Designing a minibinder for a Bacillaceae competence protein

A protein surface built largely of charged loops poses a chemical problem. Its polar groups are already well served by water, so a binder must replace the hydrogen bonds it displaces while finding enough nonpolar surface to bury. The site here, on a competence protein from Bacillaceae, was of this kind. All structures and binding outcomes below were predicted by computation, and none came from an assay.

Target sequence: MDDYEISKTTQAIELAKEVEYSSRIYDRNGIYLSTKTPVELIRHACLEAGMTYEGRRKAVIYHLRYEQQTPIIVSHWNSISVFPTESPEKMDCCWIFYQHVKEMTALSKSCSKILFLDGFELMVPVSVGRLQKQMERMGRWISHYSNNPVYC

Starting binder, 68 residues: MRTLQSLPPRRKRKVRKLEKKARKYYRLYFKAKKKGDDGDDDADKMADIYSRLYLKYAKRARKEIYRN

Predicted starting complex, target first:
């Protein structure tokens, strides 16, 4: 397959530090490279799941006012939910798939380690406090979505 | 899918020049980001500029690798 597609096994996506590729993807099945940017990969997955990325973002903002670094449910049925660690326009933004995260610990005041359920570890250049906030926001949106009679 | 190794020499040289610029701004970005995270507002502004420059040159290099 020339292009990677987000799935239930996708754990994290970041910018590739190579000019040939835009994204490095950490998947339970291995590490993949793609010429699509992280947001392009997420947009594609959102469309495949039946609604645009922009529409999903707008819904989160409408309900919870998370206007910056907005967490996204890509597919509620398949438990594919993703949040950014930073503004998506920044080159050190990582997209973390909520359902695969086991724990997060500080490595320094500005760097954290994410441990995934399969034992994979990823270092990200953000504080653990900021990651914890994003995890809480993602969990809150998933709970809100699950309890909304319009979506059920 | 076209790779960097398979490019004609002239195109490969162009890609390497663009890659060199992208790597420069990659290093400058993280240096400035570290200072900005410590409270240096001017470094925060420079990190944003370096981020945009990195993405610009990385994108141009990628376009040159894959253009038909």
């Amino acid at each position: 397959m020339d292009d990677y597609e987000i799935s239930k096994t996708t754990q994290a996506i970041e910018l590739a530090k190579e000019v040939e590729y835009s994204s490095r993807i950490y998947d339970r099945n291995g590490i993949y490279l793609s010429t699509k940017t992280p947001v392009e990969l997420i947009r594609h997955a959102c469309l495949e799941a039946g609604m645009t990325y922009e529409g999903r973002r707008k819904a989160v903002i409408y309900h919870l006012r998370y206007e910056q670094q907005t967490p996204i449910i890509v597919s509620h049925w398949n438990s594919i939910s993703v949040f950014p660690t930073e503004s998506p326009e920044k080159m050190d933004c990582c997209w973390i798939f909520y359902q695969h995260v086991k724990e997060m610990t500080a490595l320094s005041k500005s760097c954290s380690k994410i441990l995934f359920l399969d034992g994979f570890e990823l270092m990200v250049p953000v504080s653990v406090g900021r990651l914890q906030k994003q995890m809480e926001r993602m969990g809150r949106w998933i709970s809100h979505y699950s309890n909304n009679p319009v979506y059920c | 899918m076209r790779t960097l190794q398979s490019l004609p020499p002239r195109r490969k040289r162009k890609v390497r020049k663009l890659e060199k610029k992208a790597r420069k701004y990659y290093r400058l970005y993280f240096k400035a980001k570290k200072k900005g995270d410590d409270g240096d507002d001017d470094a925060d502004k420079m990190a944003d500029i370096y981020s945009r420059l990195y993405l610009k040159y990385a994108k141009r290099a990628r376009k040159e690798i894959y253009r038909n």

Mutations always refer to the binder. Each candidate was made from, and compared with, the incumbent, meaning the best design so far.

The first candidate carried K45→D + Y66→N in helix 2. The starting design had no reliable placement on the target, so neither old residue had assignable contacts. The predicted consequence was weakened binding. The candidate could not be placed either, leaving the loss unexplained.

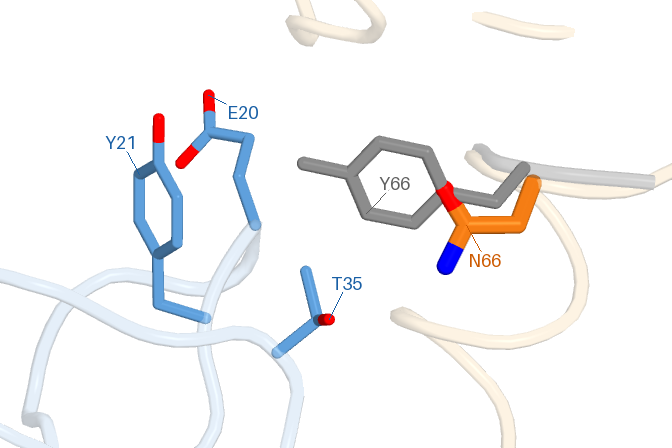
Y66→N near target E20, Y21 and T35, with the old side chain gray, the new one orange and target residues blue. Each close-up shows one of several predicted models, with close polar atoms joined by dashes; some don't hold up in repeat predictions, and the text doesn't count them.

R62→E reversed the charge of a helix 2 arginine with no known partner. Introducing it lowered the predicted affinity. No trustworthy arrangement of the complex emerged to show why.

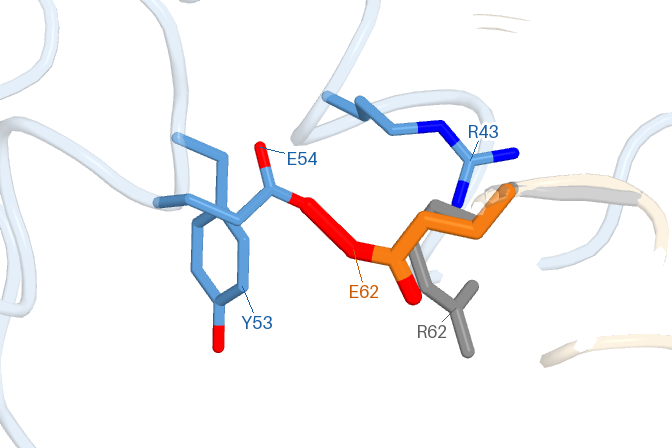
An overlay of R62→E with target R43, Y53 and E54.

R62→A trimmed the same arginine to a methyl group. This rendered the binder less potent in the prediction, with its position still uncertain. Since both replacements hurt, the arginine's length or charge may have been useful in this background.

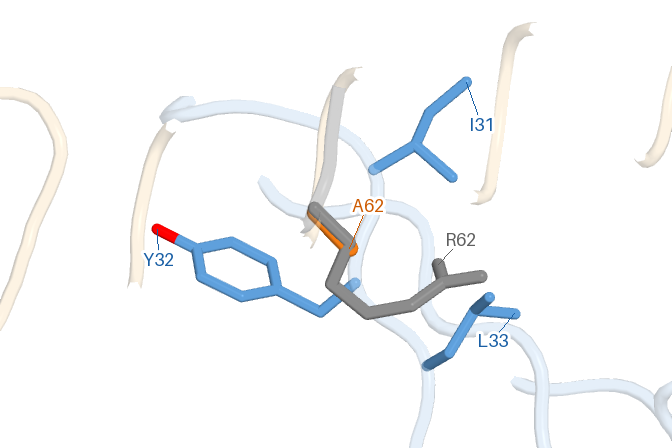
An overlay of R62→A with target I31, Y32 and L33.

L4→V shortened a side chain in the N-terminal loop, also without defined contacts. The complex was predicted to hold about as tightly as the incumbent's. Its geometry remained unresolved, and the starting design stayed.

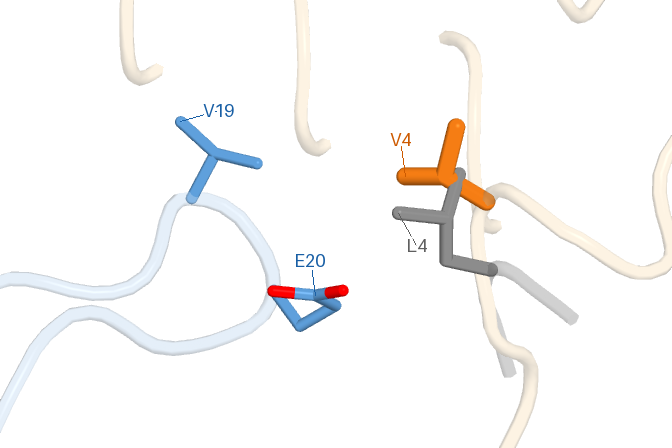
L4→V beside target V19 and E20.

L55→F + A58→M enlarged two nonpolar helix 2 residues, neither with an established partner. Predicted binding surpassed the incumbent's, and both mutations were carried forward. The binder now had a definite position, with its F55 against target L15, K90 and M91 and its M58 on target V19. The larger side chains probably let one helix face span two target loops, although neither mutation could be credited alone.

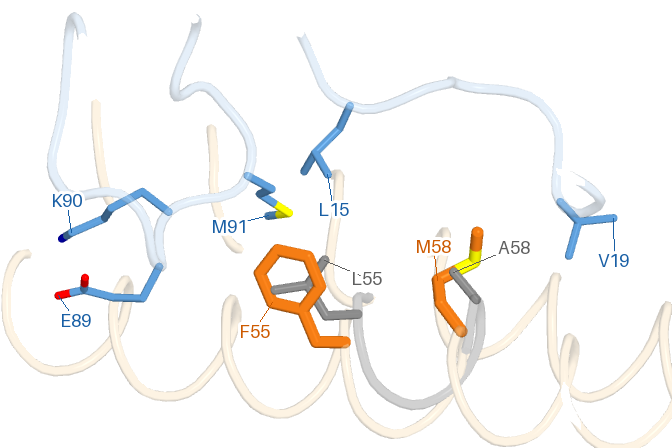
L55→F + A58→M among target L15, V19, E89, K90 and M91.

Y54→E put a carboxylate in place of a helix 2 ring that rested on target M91. The computed consequence was greatly weakened binding, and the binder lost its clear placement. A likely reason is that the ring covered the methionine, where a charged group would be costly to bury.

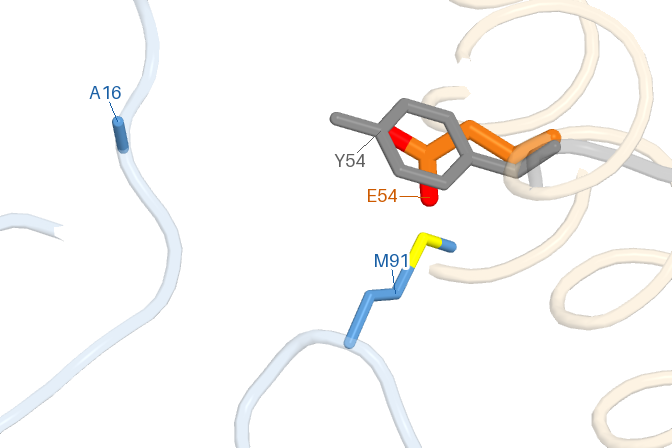
An overlay of Y54→E with target A16 and M91.

I65→F changed a residue late in helix 2 that touched target V19 and E20. Introducing it left predicted affinity about level, and it was not kept. The ring met the same partners. Binder V15 gained contact with target V19, while binder L4 and E19 lost their packing on target E20 and V19 respectively, perhaps an even trade.

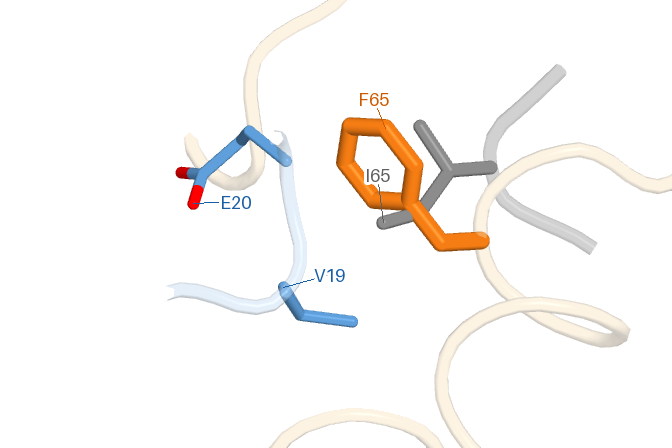
I65→F beside target V19 and E20.

F30→M + I65→P altered a helix 1 ring lying against target D92 and the isoleucine touching target V19 and E20. The pair rendered the binder far less potent in the prediction, and no dependable complex remained. Proline lacks the amide hydrogen a helix needs and may have distorted helix 2, though losing the ring could also have mattered.

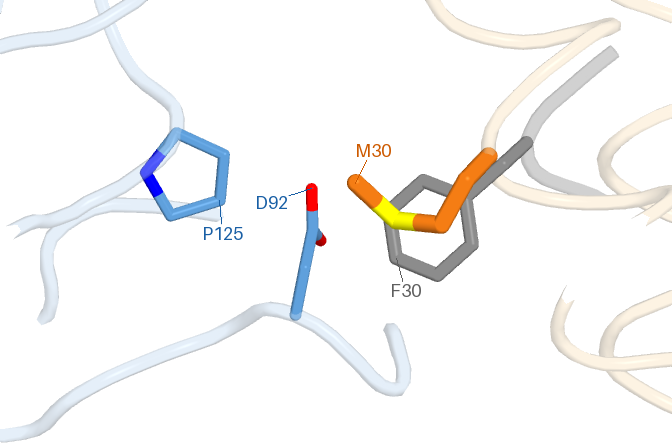
F30→M with target D92 and P125.

Y29→A + R62→K changed both helices. Binder Y29 had lain against target K90, M91 and D92 and hydrogen-bonded to D92, while binder R62 had bonded to the backbone of target V19 and Y21. The complex was predicted to hold far less tightly and had no reliable geometry. Alanine offers neither ring nor hydroxyl, and lysine is less able than arginine to bridge separate acceptors, so either loss could have been responsible.

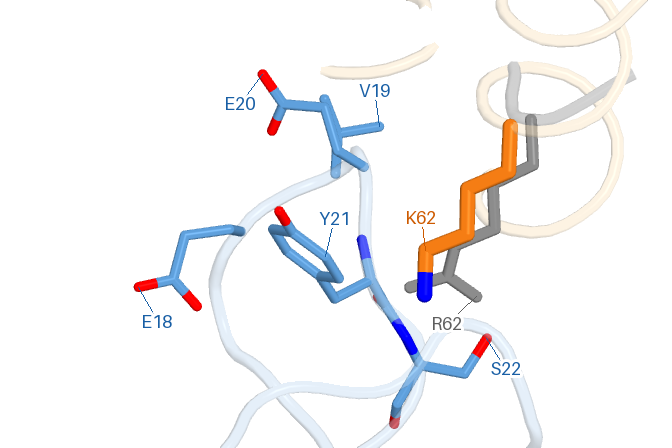
An overlay of R62→K with target E18, V19, E20, Y21 and S22.

Y26→E put a carboxylate in place of a helix 1 ring that touched target M91. Predicted binding far surpassed the incumbent's, and the mutation was kept. The glutamate still touched target M91, binder F30 joined it there, and binder Y66 reached target E20 and T35. These contacts did not fully explain so large a gain. Removing the ring may have let the helices settle better against the target.

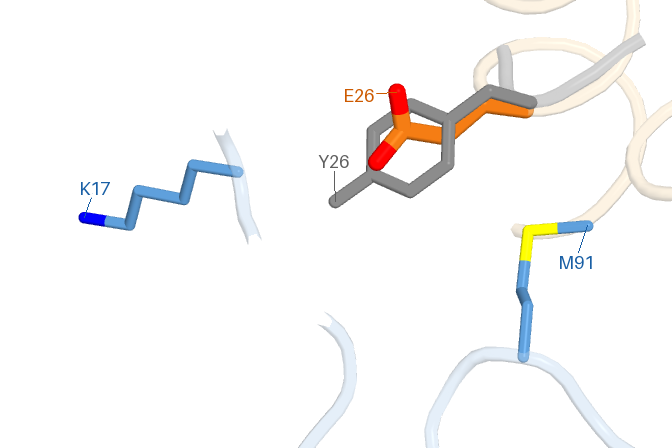
Y26→E with target K17 and M91.

T3→V + D48→W replaced a loop threonine that grazed target E20 and a helix 2 aspartate salt-bridged to target K90. Predicted binding was roughly preserved, and the incumbent stayed. Binder V3 made a backbone hydrogen bond to target E20, the tryptophan covered target S87, E89 and K90, and binder D44 took over the salt bridge. Losses elsewhere, including binder Y66 on target E20 and T35, may have offset the gains.

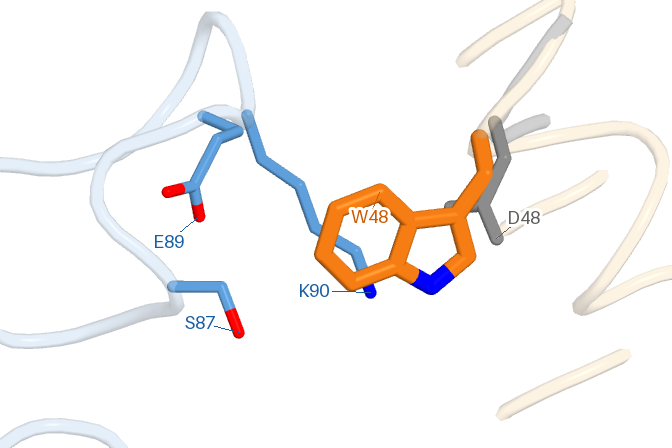
D48→W beside target S87, E89 and K90.

F55→V + I65→A shrank two helix 2 residues, the first touching target L15, K90 and M91 and the second target V19 and E20. Introducing the pair lowered predicted affinity. Neither new side chain kept a consistent contact, suggesting that nonpolar character was of little use without the size to reach the target.

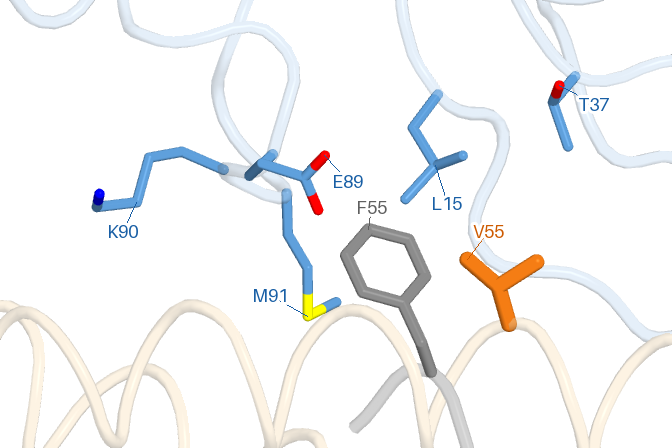
F55→V with target L15, T37, E89, K90 and M91.

E26→Q + Y54→F removed a charge and a hydroxyl from two residues touching target M91. The binder was predicted to be about equally potent, and the pair was not adopted. Both still met target M91, and the phenylalanine also reached target L15. Unless opposing effects cancelled, the hydroxyl was dispensable and the earlier gain at binder position 26 owed little to negative charge.

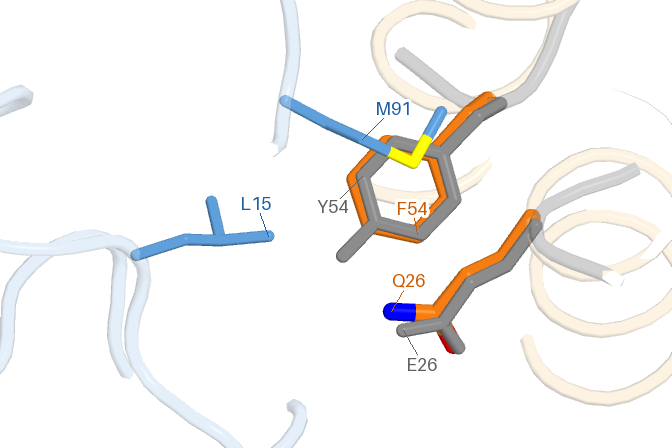
E26→Q + Y54→F with target L15 and M91.

The next candidate carried M1→F + Y29→K + S51→W + Y54→L. Binder M1 had touched target Y21, binder Y29 the target's K90 to D92 stretch, and binder Y54 target M91. Binder S51, in helix 2, had hydrogen-bonded to the backbone of target E89. The complex was predicted to hold far less tightly, with no credible placement. Losing two rings around target M91 was a plausible cause, as was crowding by tryptophan, but the four effects could not be separated.

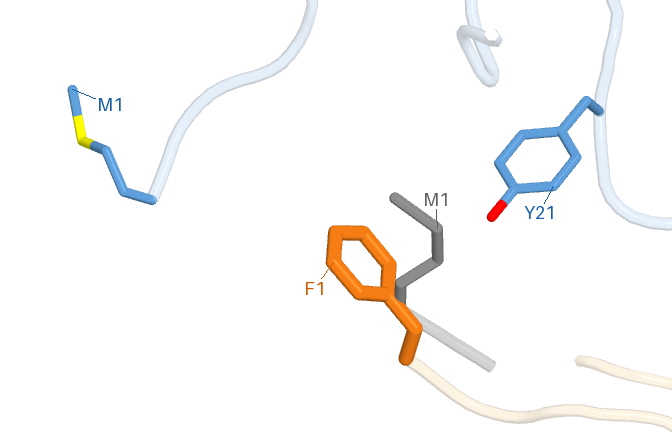
Binder M1→F with the target's own M1 and Y21.

L4→V + S51→G + R62→Q + I65→F changed the N-terminal loop and helix 2. Binder L4 had made a backbone hydrogen bond to target E20, and the serine had bonded to the backbone of target E89. The arginine by now lay against target Y21 and S22, bonding to the latter, and the isoleucine touched target V19 and E20. Predicted binding surpassed the incumbent's, and all four mutations were kept.

The new valine retained the backbone bond and added contact with target V19, the glycine only brushed target M91, and the phenylalanine kept the isoleucine's partners. The glutamine touched target V19 and hydrogen-bonded to target S22 and the backbone of target E18. With binder V15 also arriving, fuller enclosure of target V19 may explain the gain. L4→V and I65→F had each been neutral alone, but in earlier backgrounds, so no single mutation could take the credit.

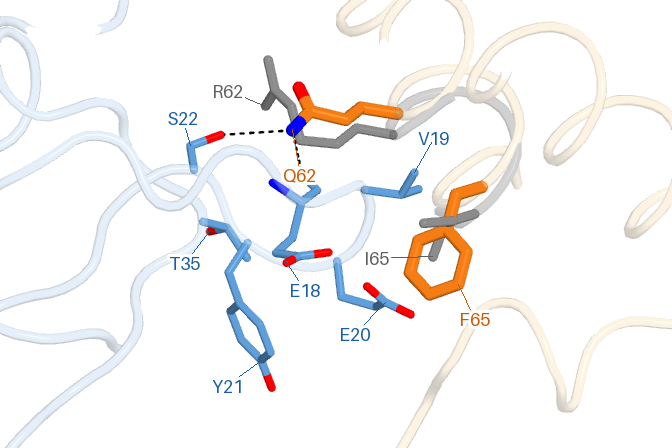
R62→Q + I65→F with target E18, V19, E20, Y21, S22 and T35.

F55→N + Q62→N replaced the ring on target L15, K90 and M91 and the glutamine linking target E18, V19 and S22. The predicted consequence was weakened binding. Binder N55 only skimmed target L15, and binder N62 was left bonding to the backbone of target V19. Asparagine was probably too small and polar to replace the ring, and may have been too short to bridge as glutamine had.

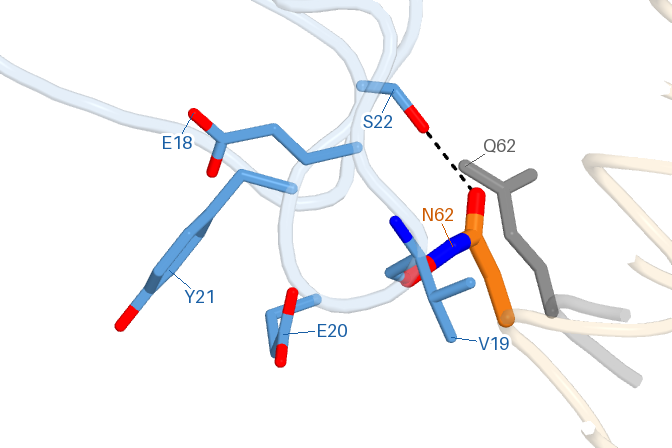
Q62→N with target E18, V19, E20, Y21 and S22.

The best design overall therefore carried L4→V + Y26→E + S51→G + L55→F + A58→M + R62→Q + I65→F. It was predicted to bind far better than the starting design, through a confidently modelled interface.

Final sequence: MRTVQSLPPRRKRKVRKLEKKARKYERLYFKAKKKGDDGDDDADKMADIYGRLYFKYMKRAQKEFYRN

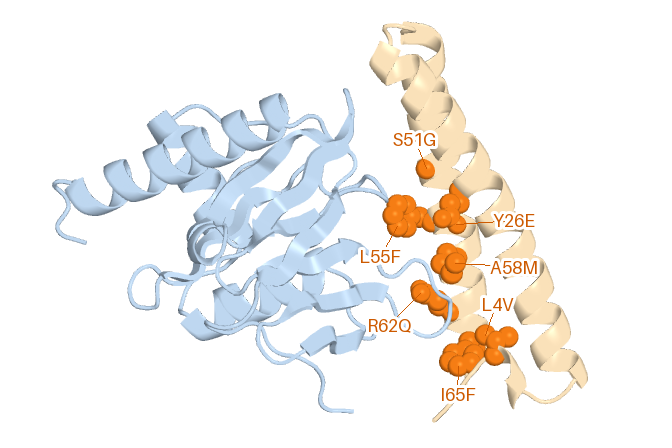
The whole final complex, with the target pale blue, the binder pale orange and side chains that differ from the start as orange spheres.

The predictions favored a binder that covered two nonpolar spots, target M91 and V19, and met the polar groups around them. Near target M91, that meant aromatic residues at binder positions 29, 30, 54 and 55, with a slimmer polar residue, glutamate or possibly glutamine, at 26. Near target V19, it meant binder V4, V15 and M58, isoleucine or phenylalanine at 65, and a long hydrogen-bonding side chain such as glutamine or arginine at 62. At the edges, binder R23 and K33 formed salt bridges with target E18 and D92 respectively, and binder Y66 bonded to the backbone of target E20.

The predictions disfavored glutamate at binder position 54 and, on the weaker evidence of combined mutations, small residues at 55, alanine or proline at 65, and loss of the ring at 29. The same tyrosine-to-glutamate exchange greatly helped predicted binding at 26 and greatly harmed it at 54, although both touched target M91, so each position around that residue had to be judged separately.